# Side-chain changes in a minibinder for Doc toxin

The target was the Death on curing (Doc) toxin from Pseudomonadota.

Target sequence: MIPATPQAGMVLRYSFLWAHEAERGQEEGAKDRPVVVLILMADGEEAVVAPITTVPPEAGAPAIEIPPRVRAHLGLDADQCWISIATINRFVWPGPDLRAVPDRTPATALYGYIPQKLLDAARNSAIAELSKRVPGLIVSRSAK

Starting binder sequence: LKRYKGKKLTPEGERFAILAVLISVQLGIKPSPDVIEQLGKLTDKEQKELQKALASGDKKKIKKAYEEFDKEVKEFLKQ

Backbone model:
């Protein structure tokens, strides 16, 4: 079950594609993972998402730790996780890359929503990274 | 976005479109196509100044920086 309309702050299960994977010619992510909708584009027809990772970021890496209460609310099993801004994906909603969250009844791609303050922090980190003019941050997903 | 007539968005154009939307939502304003287009023309100095304001997390400083940028865009459009 996929939400009819995207909303910023949604956390979804998604076949996220990292920049290094896209550079190697991959068209699908290696595994499904939670992602956060940072913004909508094209009058709500497109979403821009950042991945959630359990791999601790290196010092200075663009990542925001998800607080324990938010992690618990989302139903994420890991002891720690972060919103990573190292790669973001852009796609037309809903696209072919949304996935069902395991063990949810009824079936859904939606974990839940992050708080506005966390969303603001993630958006501000994305602004900083995009302002650096580093190529390869954005992976645009095809509908096919 | 649809202002790229007959062309797919370049990686640079896509980056600036996303940046413009992010800045606009953080300022509580609706992004305009003119602002999106002009963000792609920022000099390195202007980008660093905007980034510094954004990194502060101070909404008043961010708003002032964006308004100064918007003023510059309007001045250029008068030329």

All structures and binding outcomes were computed predictions, and none came from measurement.

## Binder helix 1

The first candidate carried L22M, at a helix 1 leucine that lay against target I39, R123, A126 and I127. Its predicted engagement with the target remained steady, and the starting design stayed the running best. Methionine exchanged R123 for target L38 and L130, while binder E12 gained a salt bridge to target R133. This largely hydrophobic patch apparently accepted either nonpolar side chain.

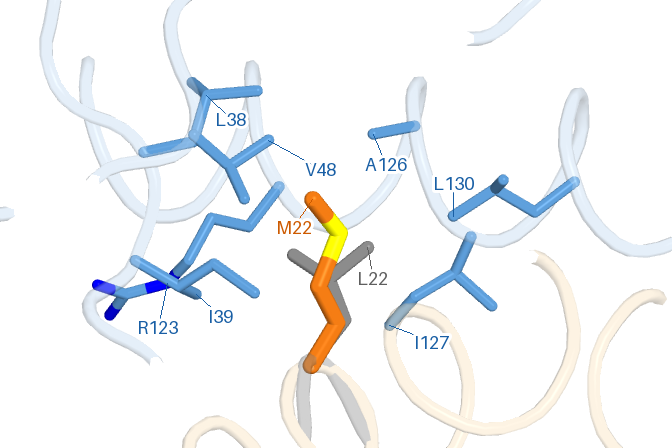
L22M near target I39, A126, I127 and L130, with the old side chain gray, the new one orange and target residues blue. Only one of the repeated predictions is pictured each time, with dashes for its possible hydrogen bonds; the text counts only contacts that most of the models share.

E14D shortened a glutamate that formed a salt bridge with target R90, touched I138 and hydrogen-bonded to S140. Predicted binding held, and the change was not kept. Aspartate retained only the salt bridge, suggesting that the negative charge mattered more than the longer reach.

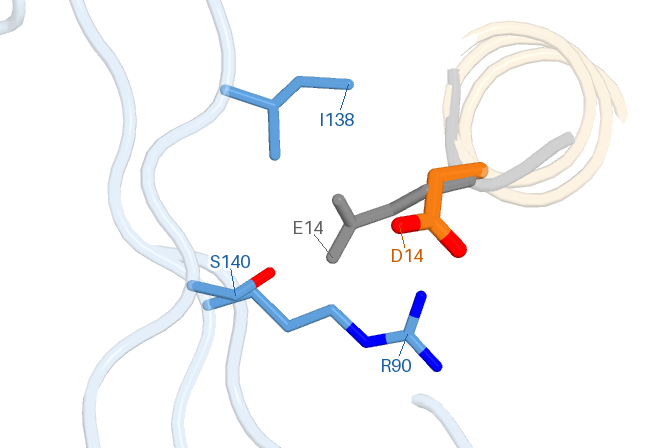
E14D with target R90, I138 and S140.

## Binder helix 3 and target R133

Q47N shortened a helix 3 glutamine that hydrogen-bonded to R133 in a target loop. This candidate's modelled binding was far weaker than that of the running best. The binder could not be placed reliably on the target, so there were no contacts to explain the loss.

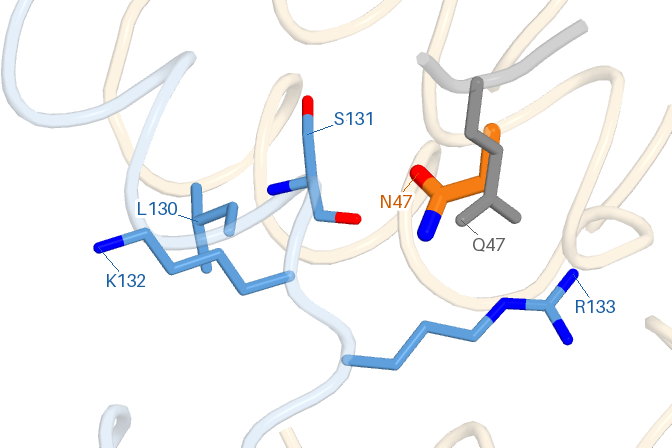
Q47N overlaid on the earlier design's pose, near target L130, S131, K132 and R133.

D44W put a large aromatic ring in place of a helix 3 aspartate that formed a salt bridge with target R133. When it was introduced into the running best, predicted binding was essentially unchanged, and it was not retained. Tryptophan lay against R133 and binder R15 gained a hydrogen bond to the backbone of target K132. These contacts may have offset the loss of the salt bridge and of binder Q47's hydrogen bond.

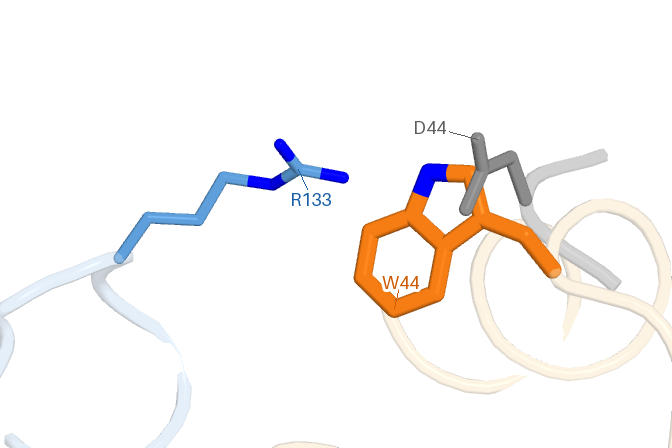
D44W beside target R133, with the old binder overlaid on the new pose.

Q47E replaced the amide that hydrogen-bonded to target R133 with an acid of similar size. Its computed effect was unfavorable for binding. Although glutamate can pair with arginine, no dependable bound arrangement emerged, and the cause remained unclear.

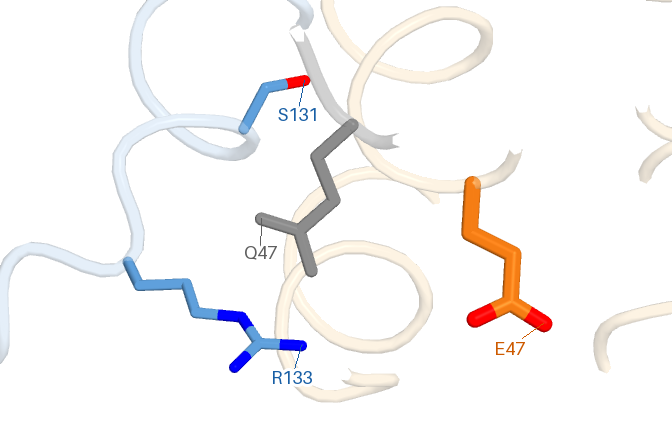
Q47E overlaid on the earlier design's pose, near target S131 and R133.

## Binder helix 1 along the target's strands and R133 loop

V21T added polarity, with little change in shape, at a valine that touched I39 on a target strand. In this candidate, the predicted bond with the target was far stronger, and it became the running best. Threonine reached target M41 as well as I39. Binder Q26 gained a hydrogen bond to target D120 and binder P33 met target D43, while binder Q47 and L54 lost their contacts with target R133 and I127, respectively. The benefit may have come from this wider adjustment more than from the hydroxyl itself.

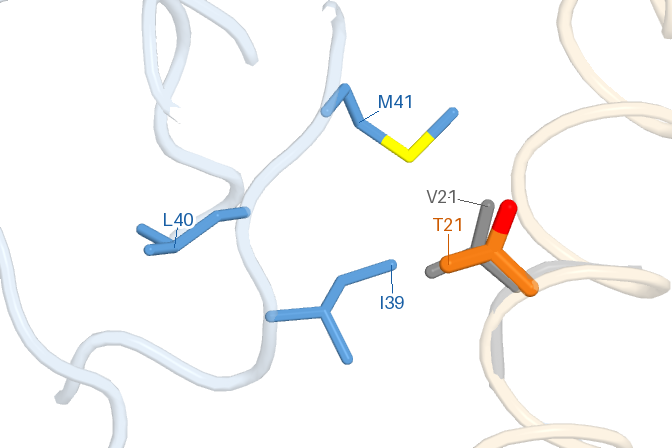
V21T with target I39, L40 and M41.

E12Y+I18W altered a glutamate that now formed a salt bridge with target R133 and an isoleucine nestled among target M41, V48, L130 and I138. The candidate's predicted engagement faded sharply, and its position on the target was uncertain. Tryptophan may have crowded the hydrophobic pocket, and tyrosine lacked the charge to pair with R133, but the two effects could not be separated.

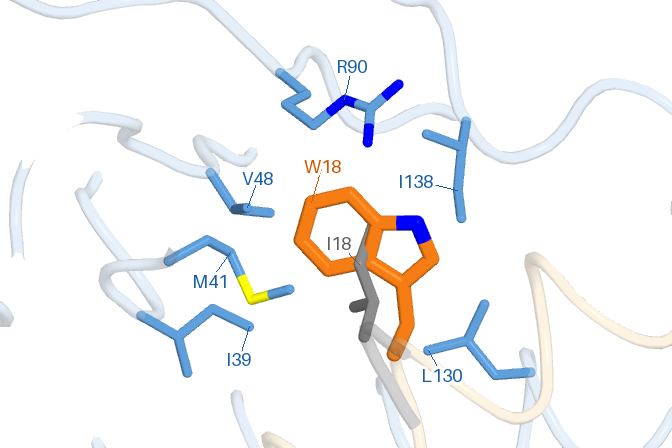
I18W among target M41, V48, L130 and I138.

E12I changed only the glutamate paired with target R133. Modelled binding worsened greatly. Isoleucine found no lasting partner, the binder shifted, and its P33 left target D43. Binder R15 moved away from R133 and hydrogen-bonded to the backbone of target E129, K132 and V134, which evidently did not compensate. The E12 salt bridge probably helped hold the helix in position.

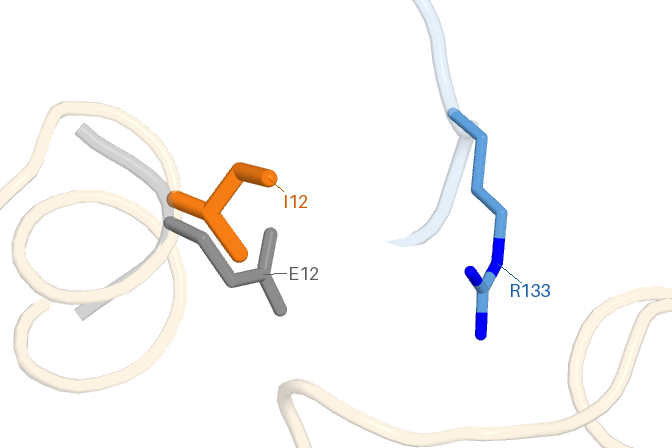
E12I beside target R133.

E12K+R15I reversed the charge facing target R133 and replaced an arginine that lay against R133, despite their like charges, while hydrogen-bonding to the backbone of target L130. This candidate's predicted binding was far weaker than that of the running best. Binder K12 made no persistent contact, and I15 touched target I138. Binder Q51 and L54 met target S131 and I127, respectively, while the contact with target D43 was again lost. The result fitted a need for an acid at position 12, although R15I may have contributed.

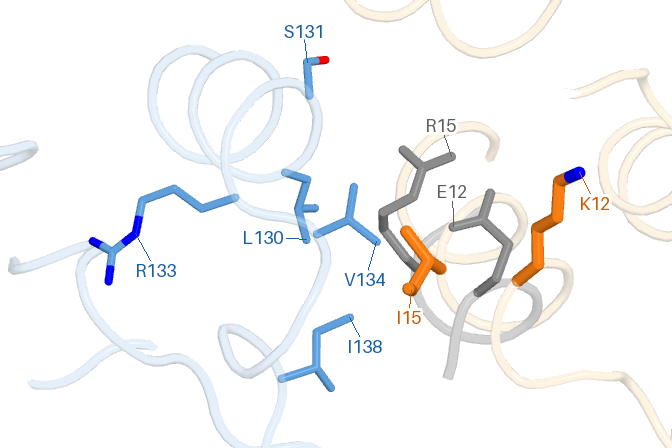
E12K+R15I with target L130, S131, R133 and I138.

I18R placed a long, charged side chain where isoleucine had contacted target M41, V48, L130 and I138. When it was introduced into the running best, predicted binding was greatly weakened. No trustworthy placement was obtained, but burying a positive charge among nonpolar residues, near target R90, would probably be costly.

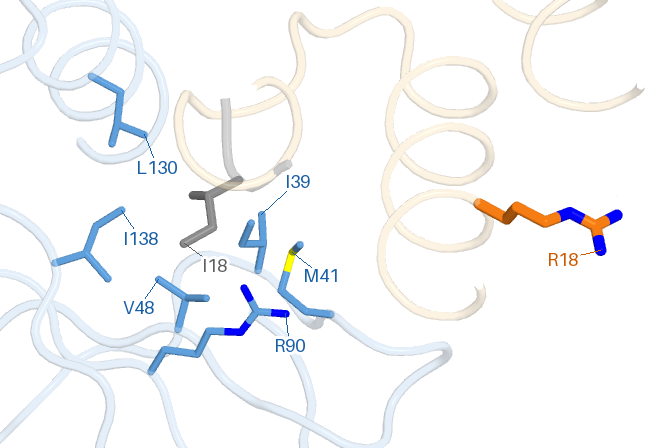
I18R overlaid on the earlier design's pose, among target M41, V48, R90, L130 and I138.

## The polar ends of binder helix 1

R15E+Q26S changed the arginine bonded to the backbone of target L130 and a glutamine that hydrogen-bonded to D120, R123 and N124 on the target helix. The computed effect was unfavorable for binding. Glutamate bonded to the backbone of target G136 and touched I138, which binder E14 no longer reached, while serine only grazed target R123 and I127. Serine was probably too short to maintain the polar network, though neither change could be blamed alone.

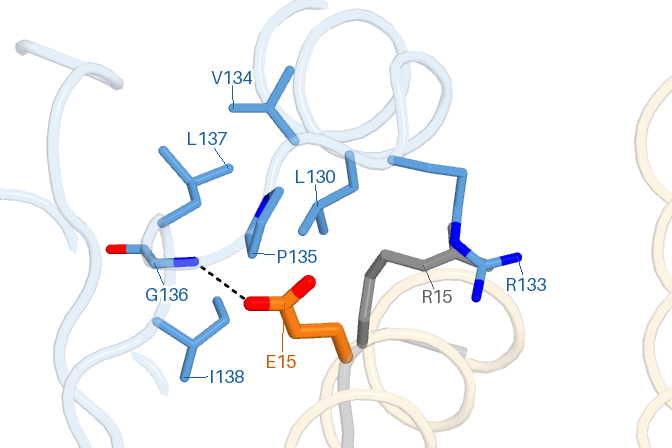
R15E with target L130, R133, G136 and I138.

Q26M substituted a nonpolar chain of similar length for the glutamine bonded to target D120, R123 and N124. In this candidate, the predicted bond with the target was weaker than in the running best. Methionine still rested against D120 and R123 but formed no hydrogen bonds, suggesting that this site needed a polar group as well as reach.

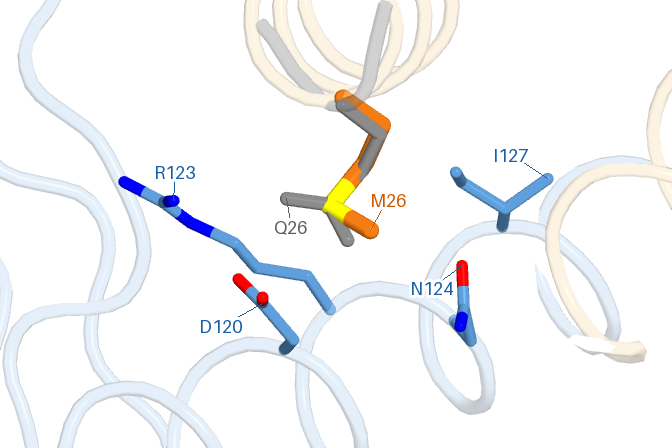
Q26M with target D120, R123, N124 and I127.

## The surface around target I39, M41 and I127

A17Q lengthened a helix 1 alanine that only brushed target M41. The candidate's predicted engagement intensified, and A17Q joined V21T in the running best. Glutamine lay against M41 and hydrogen-bonded to target R90, although binder I18 lost its own contact with M41. Its methylene groups and terminal amide appeared well suited to a site with a methionine beside an arginine.

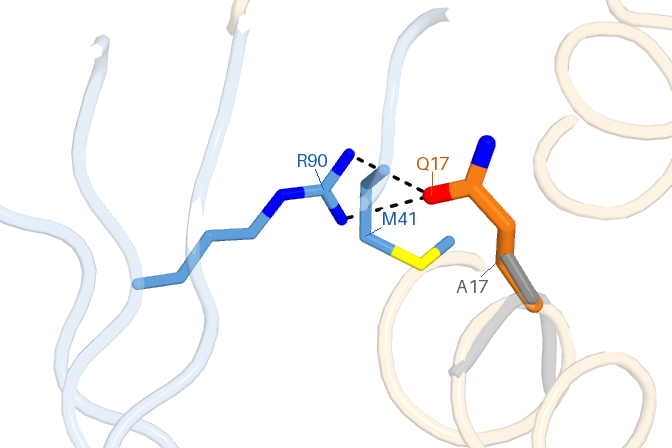
A17Q with target M41 and R90.

V25T+K41Y changed a helix 1 valine that touched target I39 and a binder loop lysine with no consistent target contact. Predicted binding improved, and both changes were carried into the running best. Threonine only skimmed target I39 and R123, tyrosine made no lasting contact, and binder I18 regained target M41. These contacts did not clearly explain the gain, and neither change could be credited separately.

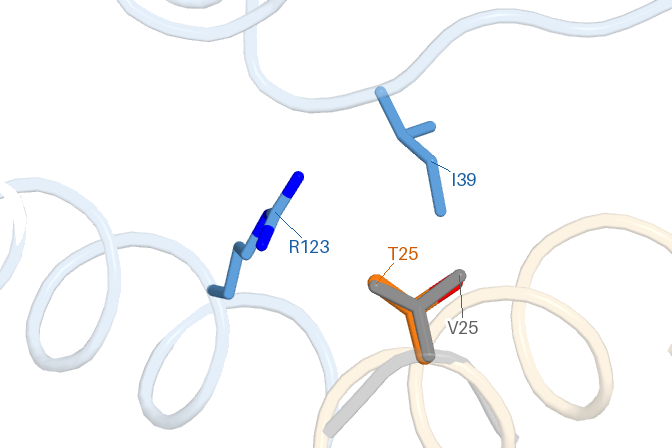
V25T with target I39 and R123.

L22I moved the branch point of the leucine lying against target I39, R123, A126 and I127. This candidate's modelled binding was on par with that of the running best, so leucine stayed. Isoleucine no longer reached A126, binder I18 lost target L130, and binder Q26 lost its bond to target N124, while binder T25 settled against I39. As with methionine, the site seemed tolerant of differently shaped nonpolar side chains.

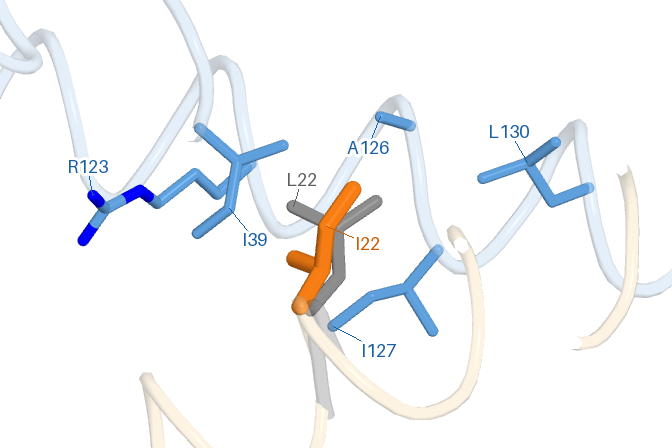
L22I with target I39, R123, A126 and I127.

Q17T shortened the glutamine that touched target M41 and hydrogen-bonded to R90. When it was introduced into the running best, predicted binding was weakened. Threonine kept the M41 contact but not the hydrogen bond, and binder P33 lost target D43. Together with the earlier alanine, this suggested that reaching R90 was the main advantage of glutamine.

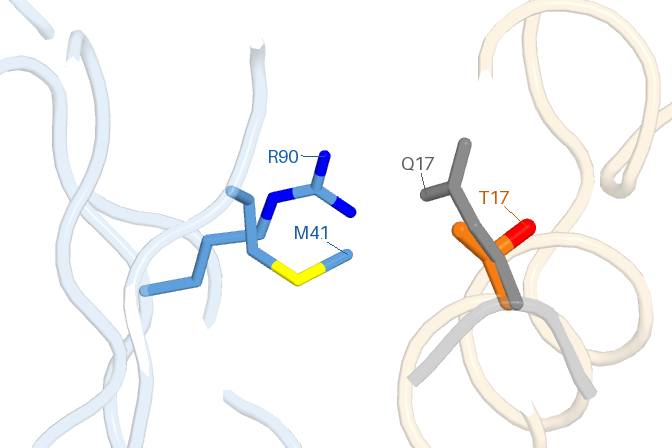
Q17T with target M41 and R90.

L19M+T21V replaced a leucine touching target I127 and L130 and restored valine where threonine met target I39 and M41. The computed effect was neutral for binding, and the running best was retained. Methionine contacted target L130 and S131, while valine now reached both I39 and M41. The hydroxyl at position 21 therefore seemed dispensable in this background, unless L19M masked its loss.

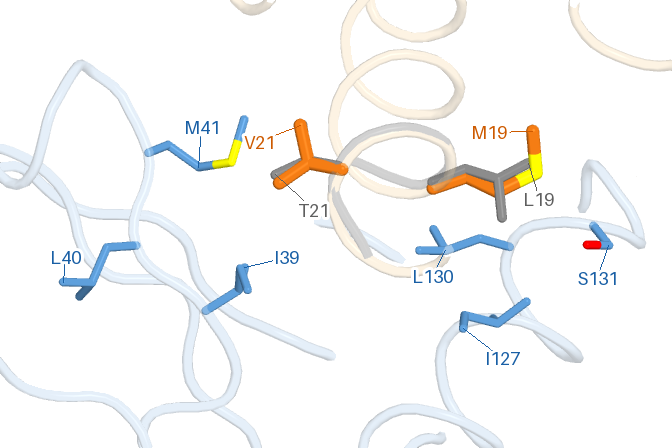
L19M+T21V with target I39, M41, I127, L130 and S131.

## The whole interface

The best design overall carried A17Q+V21T+V25T+K41Y. Its interface was modelled with confidence, and its predicted binding was far stronger than that of the starting design.

Final binder sequence: LKRYKGKKLTPEGERFQILATLISTQLGIKPSPDVIEQLGYLTDKEQKELQKALASGDKKKIKKAYEEFDKEVKEFLKQ

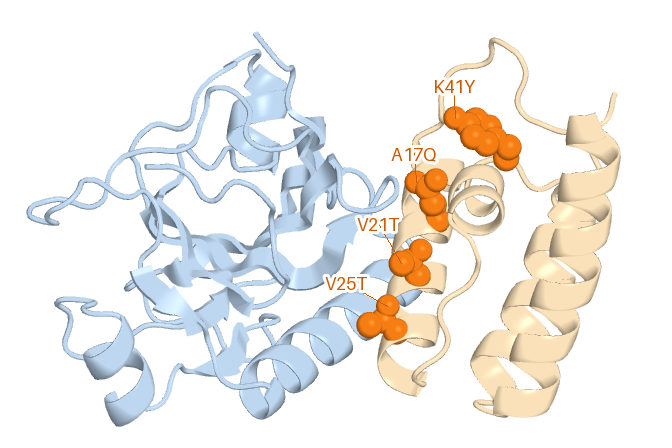
The final complex, with the target pale blue, the binder pale orange and side chains that differ from the start as orange spheres.

The predictions favored a binder whose helix 1 laid a mostly nonpolar face across target I39, M41, I127, L130 and I138. Binder I18, L19, T21, L22 and I23 formed that face. Position 18 did best as isoleucine, whereas position 22 accepted leucine, methionine or isoleucine. Position 21 suited a small branched side chain that reached both target I39 and M41. Binder T25 and Y41 were supported only as a pair.

Around this core, the predictions favored acids at binder positions 12 and 14, facing target R133 and R90, respectively. They also favored glutamine at 17 to reach target R90, and at 26 to bond with target D120, R123 and N124. They argued against removing the acid at 12, placing arginine or possibly a bulky ring at 18, shortening 17, or giving up the amide at 26. Asparagine and glutamate at binder position 47 were also disfavored, although the original glutamine's hydrogen bond to target R133 appeared dispensable.